User: The target is an XRE family transcriptional regulator from Nevskiaceae: MPRSRKSRYADEYRVLLELLADARIASGITQVELSKKTGTSQGMLSKIERGVVRIDMADLLDYIDGIGADPIAFMTSYLKAIGWKPSGKKRKS

The starting minibinder is: MSPRERRQVRRVAEIIAELIENGRASEEEAKRKLRELYEEDGFNPFAPEFLAAVIEVVEELRQ

Predicted structure:
Amino acid sequence: MPRSRKSRYADEYRVLLELLADARIASGITQVELSKKTGTSQGMLSKIERGVVRIDMADLLDYIDGIGADPIAFMTSYLKAIGWKPSGKKRKS
Amino acid sequence: MSPRERRQVRRVAEIIAELIENGRASEEEAKRKLRELYEEDGFNPFAPEFLAAVIEVVEELRQ
Repeated sequence: MPRSRKSRYADEYRVLLELLADARIASGITQVELSKKTGTSQGMLSKIERGVVRIDMADLLDYIDGIGADPIAFMTSYLKAIGWKPSGKKRKS
Repeated sequence: MSPRERRQVRRVAEIIAELIENGRASEEEAKRKLRELYEEDGFNPFAPEFLAAVIEVVEELRQ
């Protein structure tokens, strides 16, 4: 992200990756097993978990599904881990 | 959140709800749509305010 908004959420993104790898490890699923479930190669999963290749939203959802986790629960845990406070000024359509 | 960002929230939430309901049945089309959002200038799908809004909409759609 080389624009004026570059690095705005870089630290939060690293937390996202840590939680993703932690969830896979906690589920007991190897990168090889996950690669078979997601169609993403083991090498690519390793690069994503290490931050070498940036994950997109589609690959994130595949990853979460492949480890048997709930995407809403995962995203909620991420927001809590980074200290984000969603209440207070929330707007509903 | 701007009206444009709210529309993007709804697009992403609909894709996530569809993936939850159907599993991987629509993965190729869903991936293409999500990647198109990723290529928009200034869009960060992992911004916390964006994700929080997506979660709310997905939960509404799942009811």

Where do they meet?

Model: The target's mostly helical site combines a nonpolar surface, including M57, L61, I72 and M75, with acidic D56, D59 and D62. Binder F46 sits among target Y13, L16, I55, D56, M57 and L60. The binder's second helix supplies L34 and salt bridges from K31 and R35, while its third lies along target I72, M75, Y78 and W84. All structures and binding effects here are computed, not measured in a laboratory.

User: The binder mutation A47E would impair recognition of the target. True?

Model: Not true; predicted recognition improves, and this design becomes the incumbent, the best so far. This loop position rests against target Y9 with either side chain. Binder L51 gains contact with target L79, while binder E49 loses its hydrogen bond to Y9. These shifts do not clearly explain the gain.

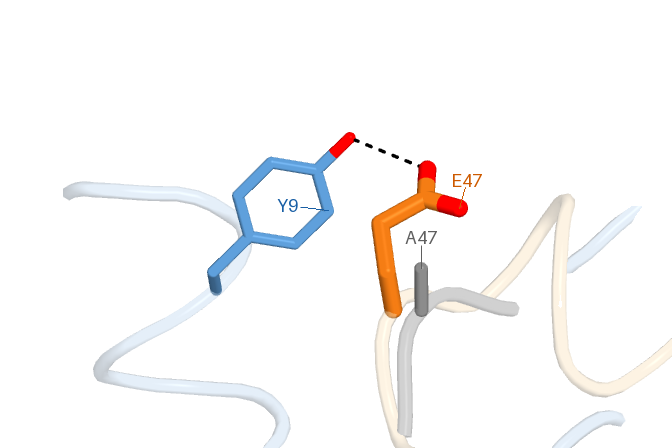
A47E beside target Y9, with the old side chain gray, the new one orange and target residues blue. Here and below, any dashes link polar atoms that lie close in one sampled model; the text counts only contacts that most of the models share.

User: With Y38E/R62L added, would the binder hold the target more firmly?

Model: Yes, more firmly in the prediction, so both mutations carry forward. In helix 2, Y38 leans on target M57, whereas E38 meets target D56 and hydrogen-bonds to the M57 backbone. In helix 3, R62 grazes target I72, and L62 makes no lasting contact. A carboxylate suits a backbone NH, which may help, but neither mutation is tested alone.

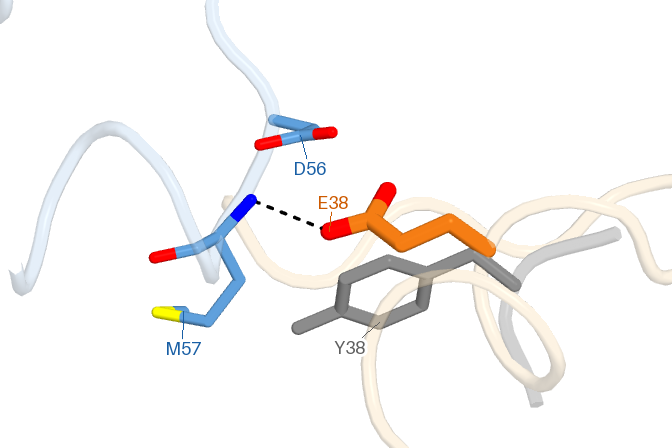
Y38E with target D56 and M57.

User: Suppose I55H were present. Would this be a poorer binder?

Model: Yes, a far poorer one is predicted, and the incumbent stays. Binder I55, in helix 3, lies against target I72 and M75. Histidine keeps M75, reaches target L79 and hydrogen-bonds to T76, but leaves I72. A polar ring probably fits this greasy patch badly, despite the new bond.

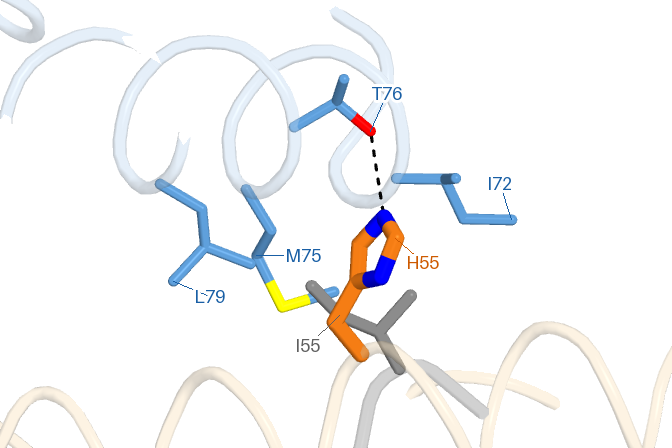
I55H among target I72, M75, T76 and L79.

User: I55V would impair recognition. True?

Model: Not true; modelled recognition stays steady, and the incumbent keeps isoleucine. Valine preserves the contacts with target I72 and M75, and binder A52 picks up target L79. A smaller branched hydrocarbon apparently suffices.

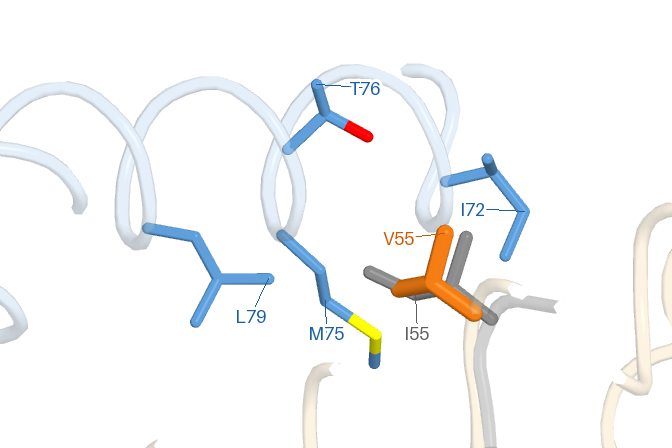
I55V among target I72, M75, T76 and L79.

User: Would E5Y give a firmer hold?

Model: No, the expected hold is about the same, so it is not kept. Neither side chain at this helix 1 position engages the target consistently.

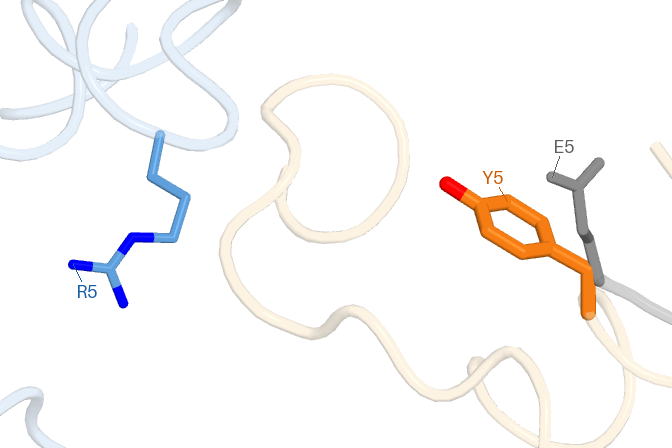
E5Y with target R5.

User: Suppose the design carried P48W/E49W. Would it bind more poorly?

Model: Yes, poorer binding is predicted, and the pair is dropped. At the start of helix 3, P48 nestles against target Y9, I82 and W84, while W48 retains only W84. Binder position 49 loses its faint touch on W84. Compact proline may fit here and start the helix better than tryptophan, though the two effects cannot be separated.

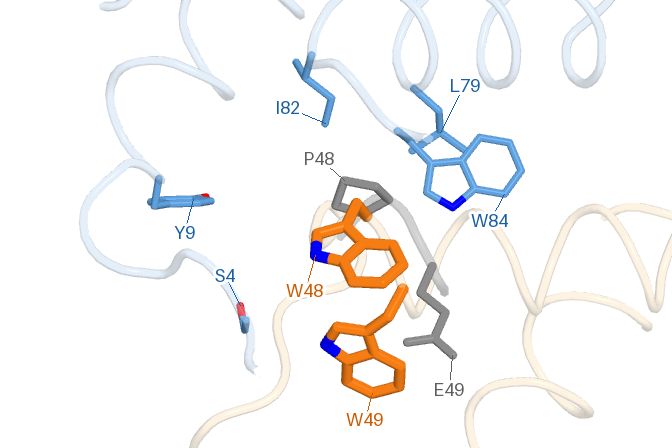
P48W/E49W with target Y9, I82 and W84.

User: F46Q/P48E would impair recognition. True?

Model: True, predicted recognition is severely impaired, and the incumbent stands. The variant cannot be placed reliably, so its contacts are unknown. In the incumbent, loop residue F46 fills the site around target L16, M57 and L60, and P48 meets target I82 and W84. Making both polar plausibly removes important nonpolar burial, but neither alone can be blamed.

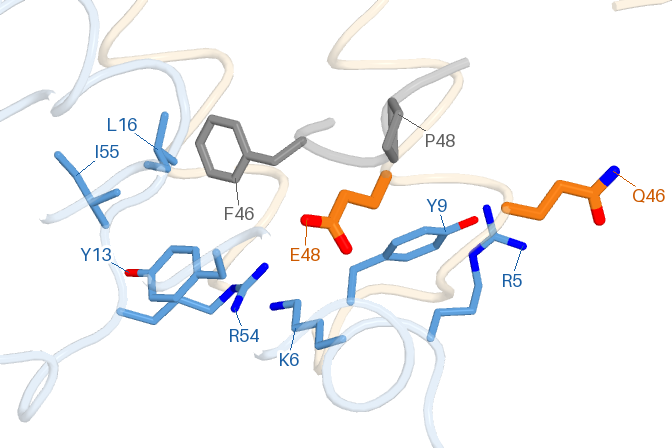
F46Q/P48E, overlaid on the earlier design's pose, with target Y9, Y13, L16 and I55.

User: With E49R, would the binder hold on more firmly?

Model: No, about as firmly as before by prediction, so E49 stays. Arginine turns a glancing touch on target W84 into fuller contact, as suits a cation beside an aromatic ring. However, binder K31 stops packing against target D62, and binder E38 sits near the like charge of target D56. These effects may cancel.

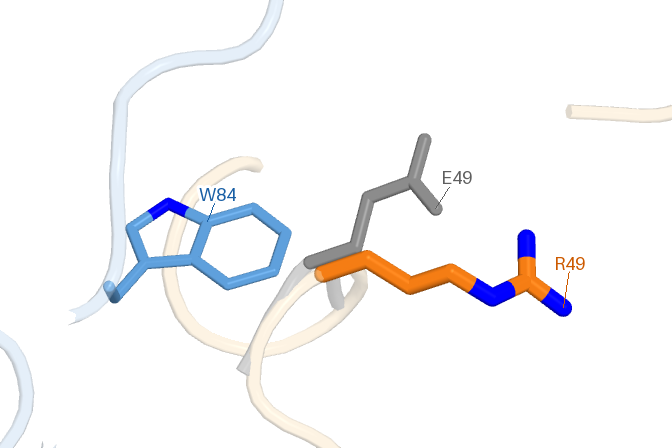
E49R beside target W84.

User: Suppose E27L were present. Would binding be poorer?

Model: No, it is predicted to be better, and this design becomes the incumbent. In helix 2, E27 puts a negative charge near target D62. Leucine instead rests against target D62 and D65, and binder R24 gains packing and a hydrogen bond to the D65 backbone. Relieved repulsion and closer packing likely contribute, although binder E28 now approaches D62.

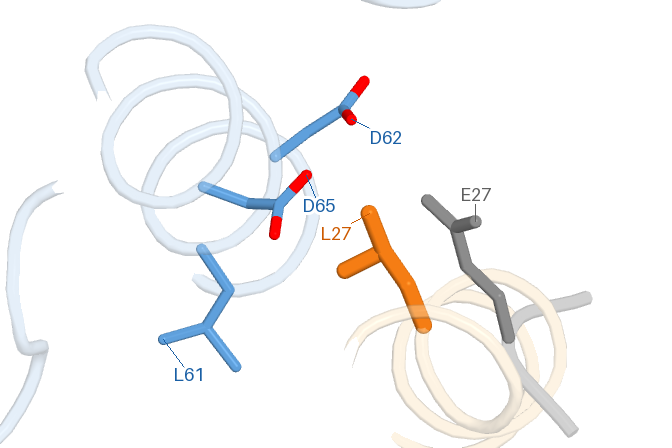
E27L with target L61, D62 and D65.

User: N44D would impair recognition. True?

Model: Not true; computed recognition holds steady, and the mutation is left out. Loop residue N44 has no regular partner, while aspartate forms a salt bridge with target R54. Such a pair may barely repay the cost of displacing water.

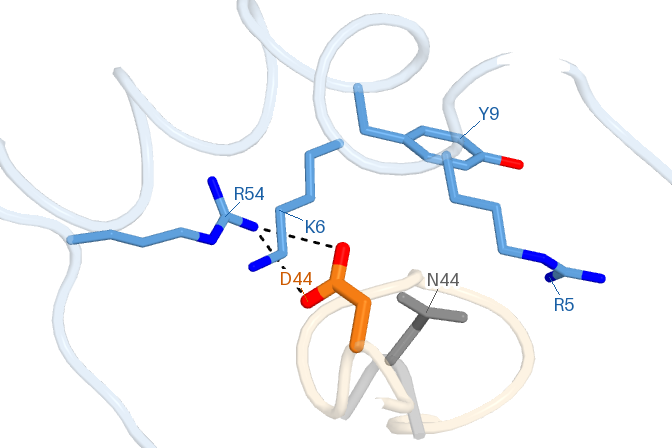
N44D with target R5, K6, Y9 and R54.

User: Would R24Y/E59K tighten the hold?

Model: No, the modelled hold is weaker, so the incumbent remains. In helix 2, Y24 still touches target D65 but lacks arginine's salt bridge and hydrogen bond. In helix 3, E59 has no stable contact, and K59 only brushes target I72. Losing the polar links to D65 may be the cost, though E59K could contribute.

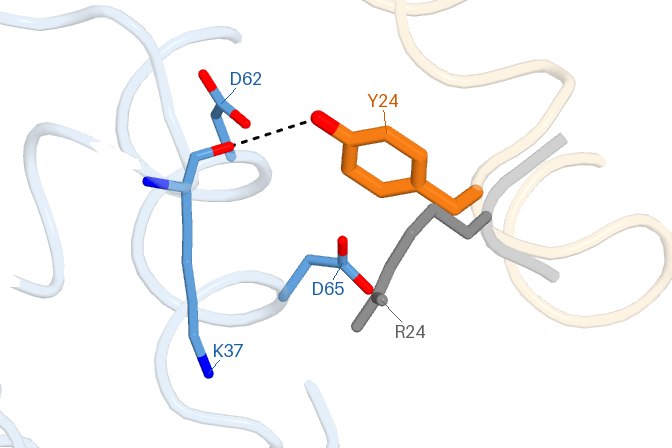
R24Y with target K37, D62 and D65.

User: Suppose I20A/I55V were present. Would this be a poorer binder?

Model: No, it is predicted to be about as good, and neither mutation is kept. Alanine in helix 1 gives up isoleucine's contact with target P71. Valine retains target I72 and M75 but loses T76. New contacts from binder L27 to target L61 and binder A52 to target L79 may compensate.

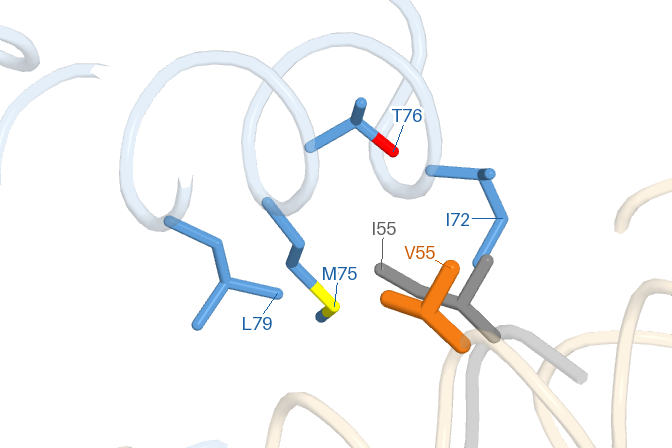
I55V with target I72, M75, T76 and L79.

User: E60R would impair recognition. True?

Model: Not true; expected recognition is about the same, and E60 stays. This helix 3 position has no persistent target contact with either charge.

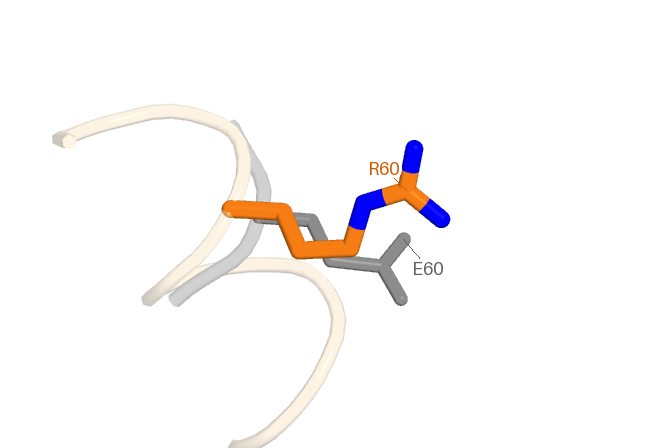
E60R, with no target residue near enough to draw.

User: On the current incumbent, would E49R give a firmer hold?

Model: No, the predicted hold is again similar, and it is not adopted. Here both glutamate and arginine lie against target W84. Binder R35 gains a salt bridge to target D56, without evident benefit.

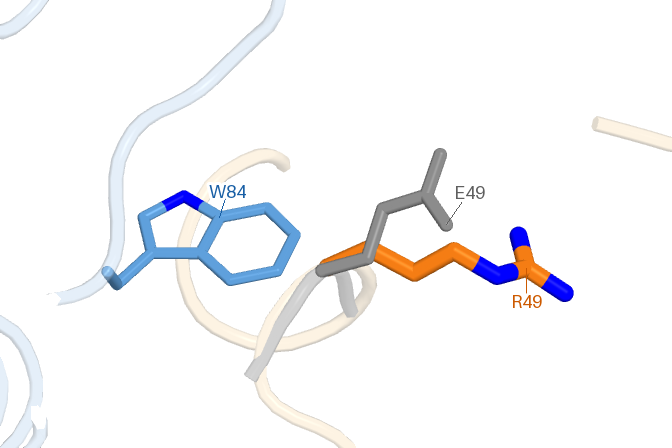
E49R with target W84.

User: Suppose the design carried L34F/R35A. Would it bind more poorly?

Model: Yes, far more poorly in the prediction, so the incumbent stands. In helix 2, L34 fits against target M57, A58 and L61, while R35 touches A58 and pairs with target D59. No dependable arrangement emerges for the variant. Crowding by phenylalanine, loss of the salt bridge, or both could be responsible.

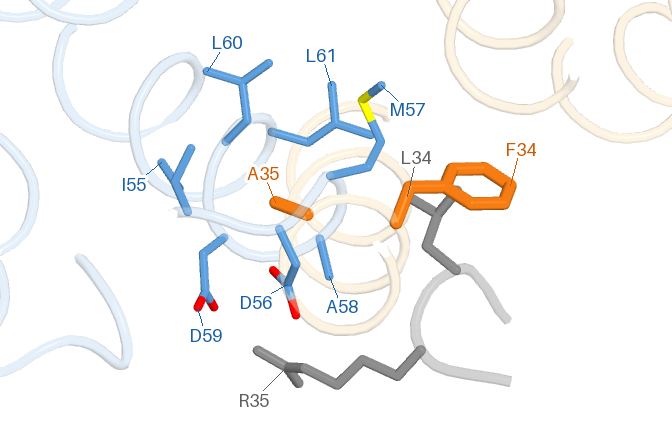
L34F/R35A, overlaid on the earlier design's pose, with target M57, A58, D59 and L61.

User: R24H would impair recognition. True?

Model: Not true; predicted recognition stays steady, and R24 remains. Histidine loses the salt bridge but still touches and hydrogen-bonds to target D65. Since tyrosine makes no such bond, hydrogen bonding may matter more than charge here, though E59K clouds that comparison.

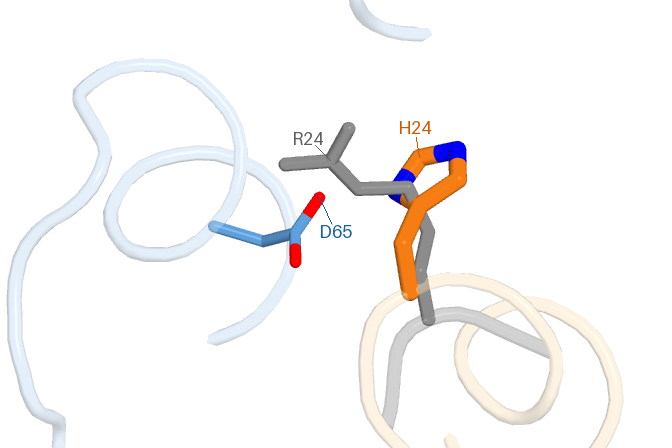
R24H beside target D65.

User: Which design is best overall?

Model: The one carrying E27L/Y38E/A47E/R62L, which is predicted to bind far better than the start and has a confidently modelled interface: MSPRERRQVRRVAEIIAELIENGRASLEEAKRKLRELEEEDGFNPFEPEFLAAVIEVVEELLQ

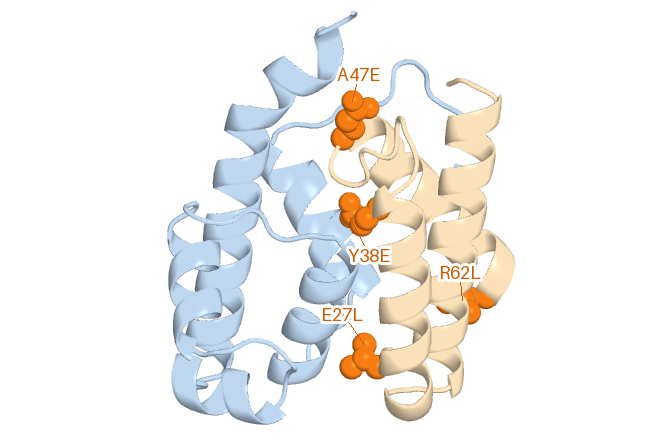
The final complex, with the target pale blue, the binder pale orange and side chains that differ from the start as orange spheres.

User: What does this target want from a binder?

Model: The predictions favor a snug nonpolar core: binder F46 against target L16, M57 and L60, compact P48 against target I82 and W84, and L34 against target M57, A58 and L61. Evidence for these comes from paired mutations. At binder position 55, isoleucine or valine suits target I72 and M75.

Along the acidic stretch, they favor binder K31 and R35 opposite target D62 and D59, leucine over glutamate at binder 27, and probably a hydrogen-bonding side chain at 24. Glutamate is favored at binder 47, as is E38 together with L62. Changing charge at binder 5, 44, 49 or 60 offers little. The changes to avoid are histidine at 55, polar replacements at 46 and 48 together, paired tryptophans at 48 and 49, R24Y/E59K and L34F/R35A.